Fitting a nanobody to a plant SUI1 homolog

The site on this plant homolog of the translation factor SUI1 posed a problem of mixed chemistry. Across its helices and loops, greasy phenylalanines and isoleucines lay among lysines and acidic residues, so a nanobody had to cover the former while accommodating charges of both signs. All structures and binding outcomes here were computed, not measured.

The target sequence: MSDLSAQTPSAFDPFADANAGDSGAGAKDYVHVRVQQRNGRKCLTTVQGLKKEFSYNKILKDLKKEFCCNGTVVQDPELGQVIQLQGDQRKNVSTFLIQAGIVKKEYIKIHGF

The starting nanobody: QVQLVESGGGLVQAGGSLRLSCAASGRTSSIYVMGWFRQAPGKERDIVAAISRSGDRTYYADSVKGRFTISRDNAKNTVYLQMNSLKPEDTAVYYCNAGGFYRGSWYPLESWGQGTQVTVSS

Predicted structure:
């Protein structure tokens, strides 16, 4: 079990601002991990912005198996392929993507309500 | 779009050594997890070793632990596989690839190259 149990450097890292000079949208693309509340108490985790060269279906299959949840890949005309997972899987999917090296920790954004 | 070219294969006697190279071009390989794979005739392609983007973590298949060493030189955009104490069962085409690696599964970002043949005679 992995390096993700280590705490992330906090807001007082003075060199983080120099390294965070990227605009996000223009120079580097972020992966966005979001939770959406649906009707009732059910929620949906979405993963947006993975490089399109990856096999989304292989990644989804392994996420569903690892987290014992339902999921699908949807096509969005503007966002491209988006992975959807049942439930609040934000921590689980973020850990998976980072540990696999699919996304660098610096380029993943975890959102919530 | 990383282009990867494997080299360094050949014919070697059992107990010998070879060093494979994987030269990357186009985009720097340092932003990807890199792996070495092999495919013997009639077998599936299996992971041999993987190395993290910085080189600080490595993985080896049980069949090669202690004999093979993966390394990377990010300044030269090159990944290496040092193969020592070679055995006839190491005979295969060896490939490198860029992608992700999690719990024994490889997630390729790039297409596979032609590989380099390693033949170990007894």
């Amino acid at each position: 079990m992995s390096d993700l149990s280590a705490q992330t450097p906090s807001a007082f890292d003075p060199f983080a601002d120099a390294n965070a000079g990227d605009s996000g949208a223009g120079a580097k693309d972020y992966v966005h991990v979001r939770v959406q509340q649906r009707n009732g108490r059910k929620c949906l985790t979405t993963v947006q912005g993975l490089k399109k060269e990856f096999s989304y279906n292989k990644i989804l299959k392994d996420l569903k198996k690892e987290f014992c949840c339902n999921g699908t890949v949807v096509q969005d005309p503007e966002l491209g392929q988006v992975i959807q997972l049942q439930g609040d899987q934000r921590k689980n999917v973020s850990t998976f993507l980072i540990q696999a090296g699919i996304v660098k920790k610096e380029y993943i954004k975890i959102h919530g309500f | 779009q990383v282009q990867l070219v494997e080299s360094g294969g050949g014919l070697v006697q059992a107990g010998g050594s070879l060093r494979l190279s994987c030269a990357a071009s186009g985009r720097t390989s340092s932003i990807y997890v890199m792996g070495w794979f092999r495919q013997a005739p009639g077998k599936e392609r299996d992971i041999v070793a993987a190395i993290s983007r910085s080189g600080d973590r490595t993985y080896y298949a049980d069949s090669v632990k202690g004999r093979f060493t993966i390394s990377r030189d990010n300044a030269k955009n090159t990944v290496y596989l040092q193969m020592n104490s070679l055995k006839p069962e190491d005979t295969a085409v060896y490939y490198c690839n860029a992608g992700g690696f999690y719990r024994g599964s490889w997630y390729p970002l790039e297409s596979w190259g032609q590989g380099t043949q390693v033949t170990v005679s007894s």

Numbering runs sequentially along each chain, without an antibody scheme. Each trial mutated the parent, the best binder design up to that point.

Trial 1, Glu110Gly in CDR3, had a strongly favorable predicted effect on binding. The glutamate had made no lasting contact, whereas glycine formed a backbone-to-backbone hydrogen bond with the target's Glu53. The pose shifted, and the binder's Tyr32 settled against target Phe54. Removing a negative charge near Glu53 may have allowed this approach. The variant became the parent.

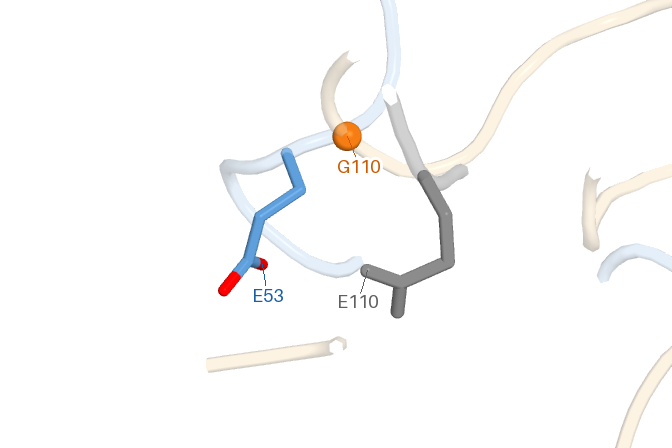
Glu110Gly beside target Glu53, with the old side chain gray, the new one orange and the target's residues blue. Only one of the repeated predictions is pictured each time, with dashes for its possible hydrogen bonds; the discussion ignores those that don't recur across predictions.

Trial 2, Gly100Ala in CDR3, likely gave a poorer binder than the parent. Glycine had grazed the target's Phe54, Ala100, Gly101 and Ile102, and alanine made no firmer contact. The pose moved, breaking the backbone hydrogen bond from binder Phe101 to target Ala100 and parting binder Tyr32 and Arg53 from target Phe54 and Lys104. Even a methyl group seemed too much here.

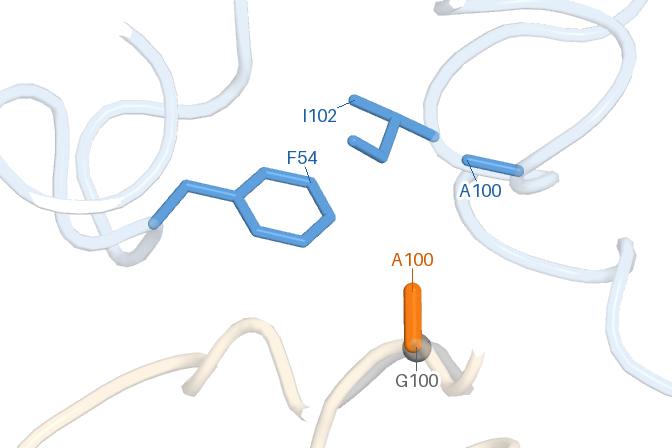
Gly100Ala with target Phe54, Ala100 and Ile102, the old binder laid onto the new pose.

In trial 3, Tyr107Arg in CDR3, predicted affinity fell far below the parent's. Tyrosine had rested against the target's Lys58, Ile59, Asp62, Phe96 and Ile102 and hydrogen-bonded to Asp62. The variant could not be placed reliably, but a flexible, charged side chain was plausibly a poor substitute for a ring on this largely greasy patch.

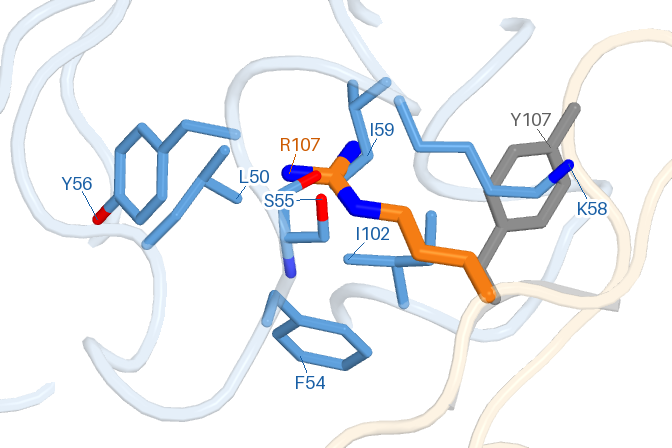
Tyr107Arg laid onto the parent's pose, near target Phe54, Lys58, Ile59 and Ile102.

The predicted effect of trial 4, Gly100Met, was strongly unfavorable. No dependable pose emerged. Methionine presumably needed more room than existed where glycine had skimmed the target.

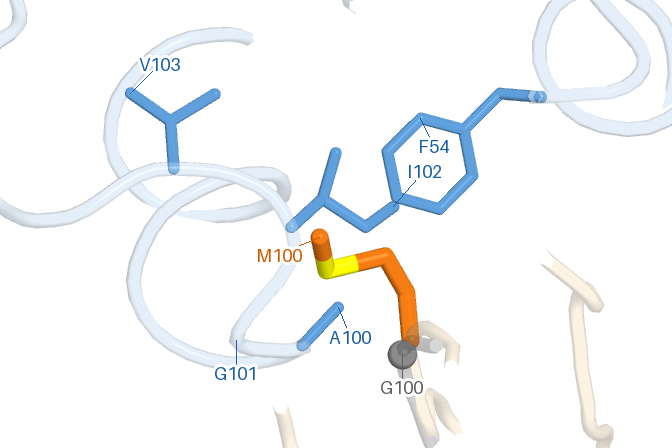
Gly100Met laid onto the parent's pose, near target Phe54, Ala100, Gly101 and Ile102.

Trial 5, Thr28Ile + Ser52Asn in CDR1 and CDR2, likely made a better binder. Neither position held a steady contact with the target before or after, so the contacts did not explain the gain, and neither mutation could be credited alone. Both were carried forward.

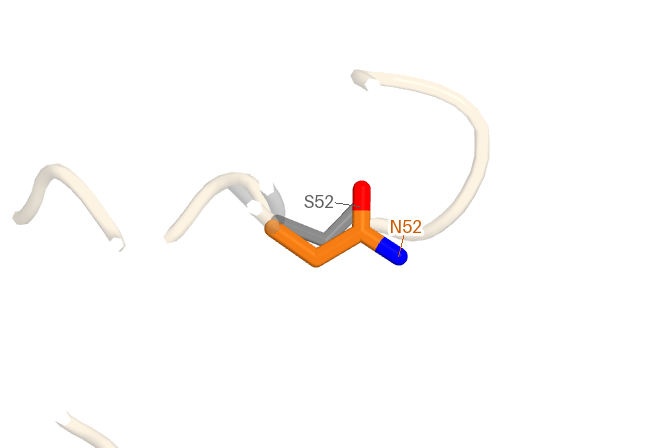
Ser52Asn, with no target residue close enough to draw.

Trial 6 tried Gly100Ala on this new parent, and predicted affinity decreased. Alanine only brushed target Ala100 and Ile102. In the shifted pose, binder Ile31 and Val33 reached target Asp22 and Phe15, and binder Tyr32 hydrogen-bonded to target Lys51. These additions apparently did not offset losing the binder's Phe101 backbone bond and its Arg53 contact with target Lys104.

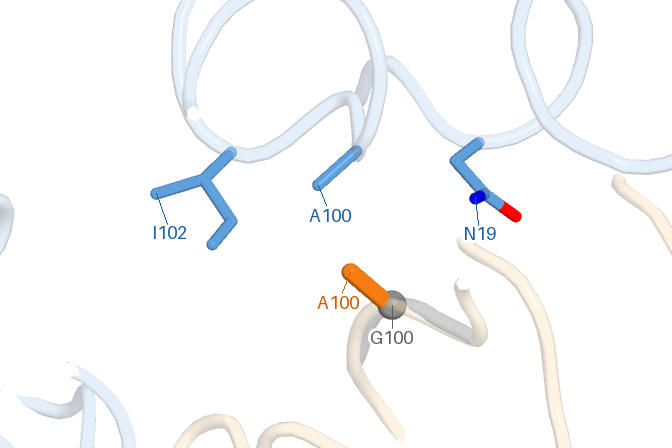
Gly100Ala with target Asn19, Ala100 and Ile102, the old binder laid onto the new pose.

Trial 7, Arg53Asp in CDR2, had a favorable predicted effect. Arginine had lain against the target's Lys104, putting positive charges side by side. Aspartate formed a salt bridge with that lysine, probably turning repulsion into attraction. This variant became the parent.

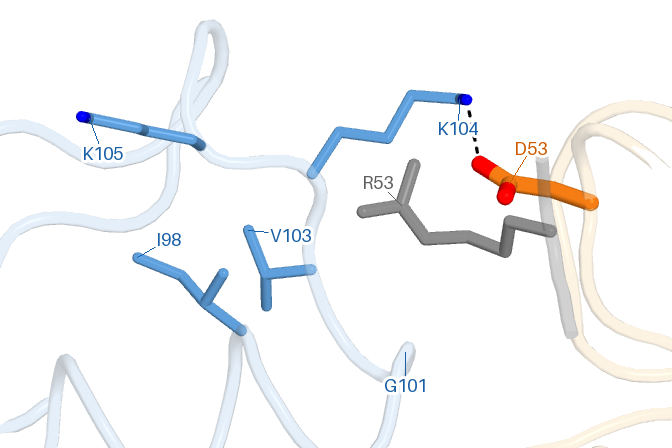
Arg53Asp near target Gly101, Val103, Lys104 and Lys105.

Trial 8, Leu109Gln in CDR3, likely produced a poorer binder. Leucine had nestled against target Lys51, Glu53 and Phe54, while glutamine kept only Phe54. The binder's Tyr32 also left Phe54 for target Gly101. Lysine and glutamate have greasy stems beneath their charged tips, and leucine probably covered these better than a polar amide could.

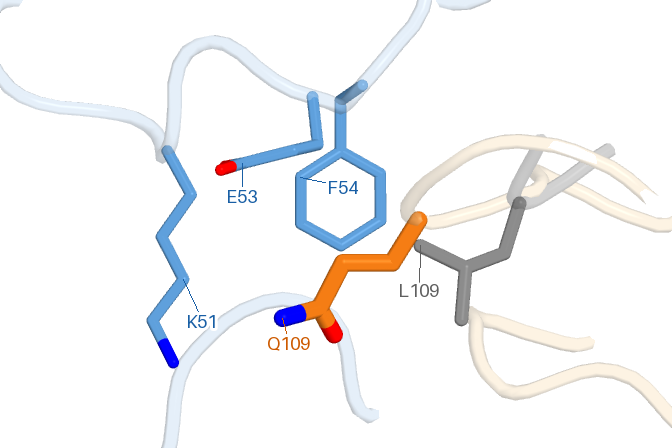
Leu109Gln with target Lys51, Glu53 and Phe54.

In trial 9, Tyr102Phe in CDR3, predicted affinity roughly matched the parent's. Both rings lay against the target's Phe96, Gln99 and Ala100, suggesting that the hydroxyl added little. The parent kept its tyrosine.

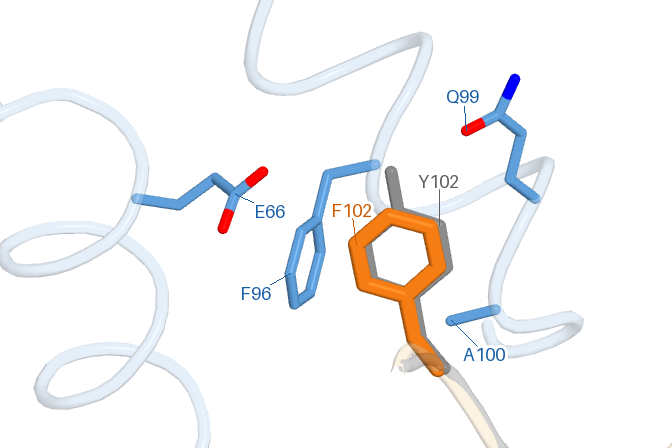
Tyr102Phe with target Glu66, Phe96, Gln99 and Ala100.

Trial 10 returned to Gly100Ala, now alongside the binder's Asp53, and the predicted effect was strongly unfavorable. Like glycine, alanine touched the target only lightly, but the pose moved. Binder Tyr32 gained contact with target Lys51, and the backbone bond from binder Phe101 to target Ala100 broke again.

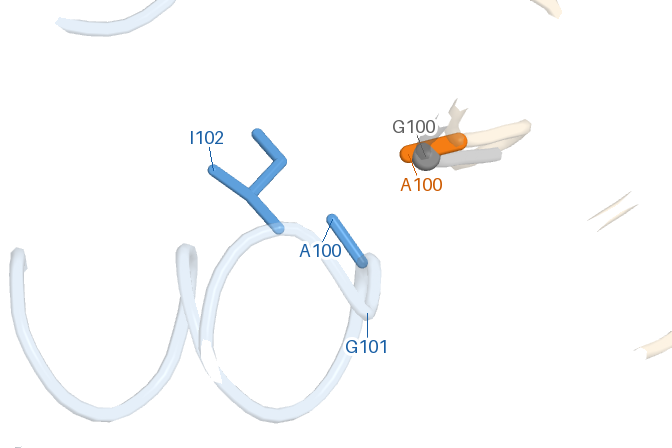
Gly100Ala with target Ala100, Gly101 and Ile102.

Trial 11, Gly100Ile, likely gave a far poorer binder. Isoleucine pressed against target Phe54 and Ile102, where glycine had only grazed, and the displaced binder picked up target Phe15 and Asp22. However, it lost its Asp53 salt bridge, its Phe101 backbone bond and the contact from its Tyr107 to target Ile102. Better local packing apparently came at the expense of the wider fit.

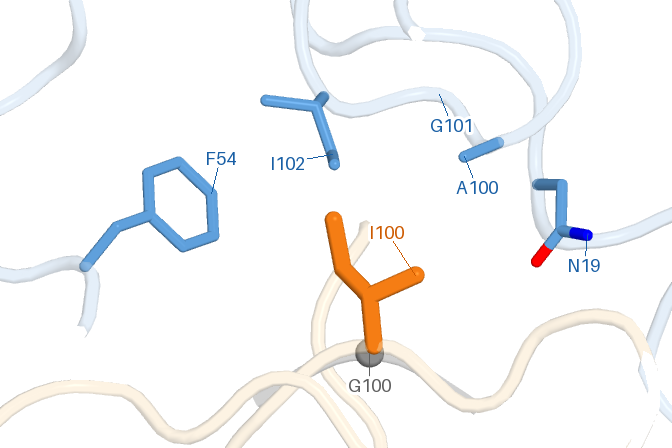
Gly100Ile with target Phe54, Ala100, Gly101 and Ile102, the old binder laid onto the new pose.

With trial 12, Tyr32Asn in CDR1, predicted affinity dropped. Tyrosine had leaned on target Phe54. In a shifted pose, asparagine instead hydrogen-bonded to the backbone of target Gly101 and lay against that residue and Lys104, while binder Gln1 met target Glu53. These contacts seemed not to replace the pairing of aromatic rings.

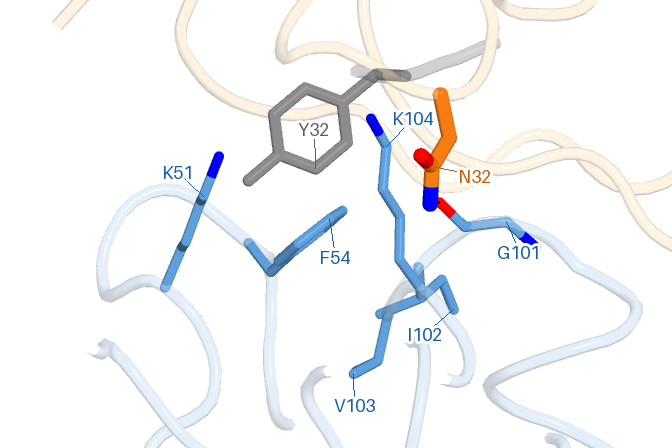
Tyr32Asn near target Phe54, Gly101 and Lys104.

The predicted effect of trial 13, Arg103Asn in CDR3, was about neutral. Arginine's salt bridge with target Glu66 gave way to a glancing contact. Such bridges can be worth little when water competes for both charges, which may have applied here. The parent stayed.

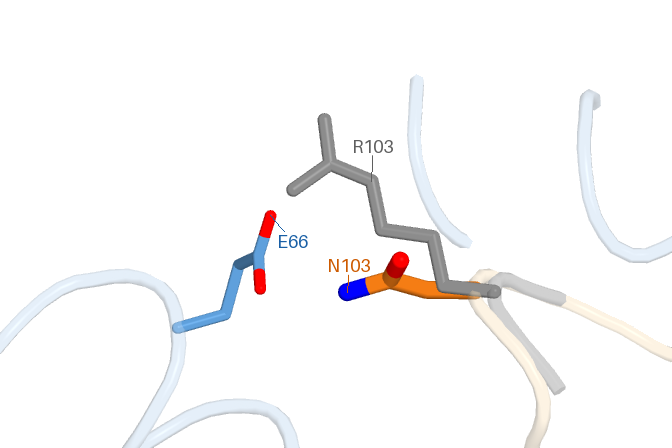
Arg103Asn with target Glu66.

Trial 14, Tyr32Gly, likely yielded a poorer binder. Glycine gave up the contact with target Phe54 and merely brushed target Gly101, and the backbone bond from binder Gly110 to target Glu53 disappeared too. Together with the asparagine result, this suggested that the ring itself was useful.

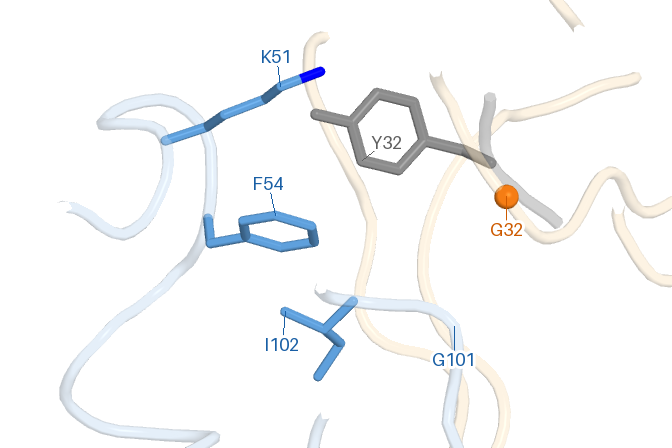
Tyr32Gly near target Lys51, Phe54, Gly101 and Ile102.

Trial 15, Ser105Ala in CDR3, left predicted affinity near the parent's. Serine had scarcely reached target Lys58 and Asp62, and alanine only skimmed Asp62, so there was probably little to lose. The mutation was not kept.

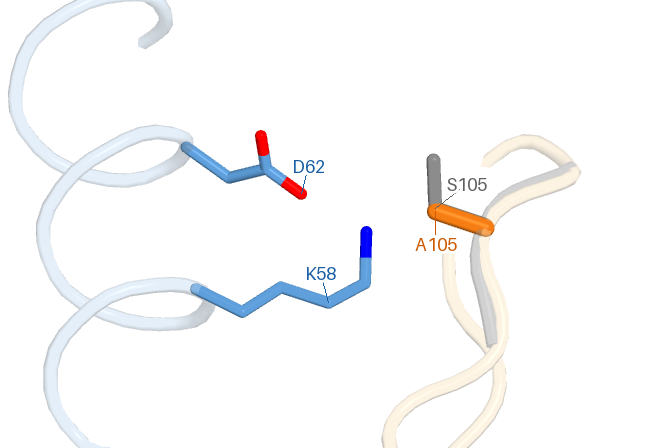
Ser105Ala with target Lys58 and Asp62.

Trial 16, Arg103Gln + Gly110Ser, had essentially no predicted effect and left the parent in place. Glutamine only grazed target Glu66, giving up the salt bridge, and serine lost glycine's backbone bond to target Glu53. Although the mutations came together, the result hinted that trial 1 owed more to removing glutamate than to gaining that bond.

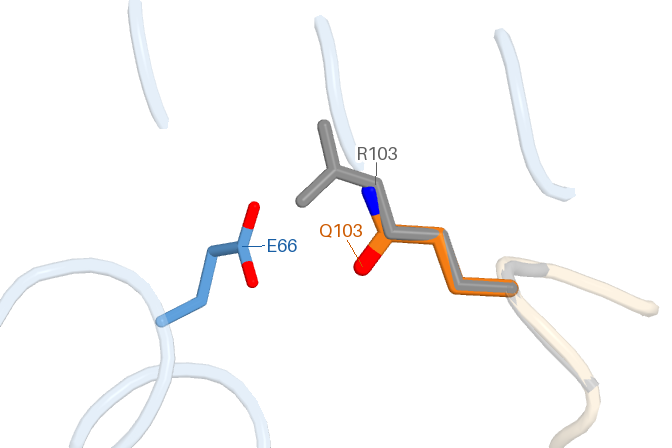
Arg103Gln with target Glu66.

The best design overall came from trial 7. It carried Thr28Ile + Ser52Asn + Arg53Asp + Glu110Gly and was predicted to bind far better than the start, with a confidently modelled interface.

Its sequence: QVQLVESGGGLVQAGGSLRLSCAASGRISSIYVMGWFRQAPGKERDIVAAINDSGDRTYYADSVKGRFTISRDNAKNTVYLQMNSLKPEDTAVYYCNAGGFYRGSWYPLGSWGQGTQVTVSS

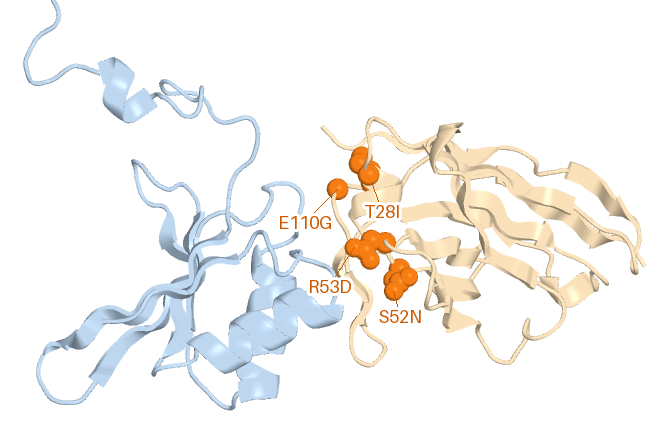
The final complex, with the target pale blue, the binder pale orange and side chains that differ from the start as orange spheres.

For this target, the predictions favored a binder that covered the greasy surfaces with rings and nonpolar side chains. That meant tyrosine at binder position 107 against the target's Ile59, Phe96 and Ile102, tyrosine or phenylalanine at 102 against target Phe96, and Tyr32 and Leu109 around target Phe54. Glycine was preferred at binder position 100, probably because it let the neighboring Phe101 backbone bond to target Ala100.

The predictions also favored aspartate at binder position 53, facing target Lys104, and a small, uncharged residue at 110, near target Glu53. Binder positions 103 and 105 tolerated the neutral replacements tried. The choices to avoid, by these predictions, were a larger residue at binder position 100, arginine at 53 or 107, glutamate at 110, glutamine at 109 and loss of the ring at 32.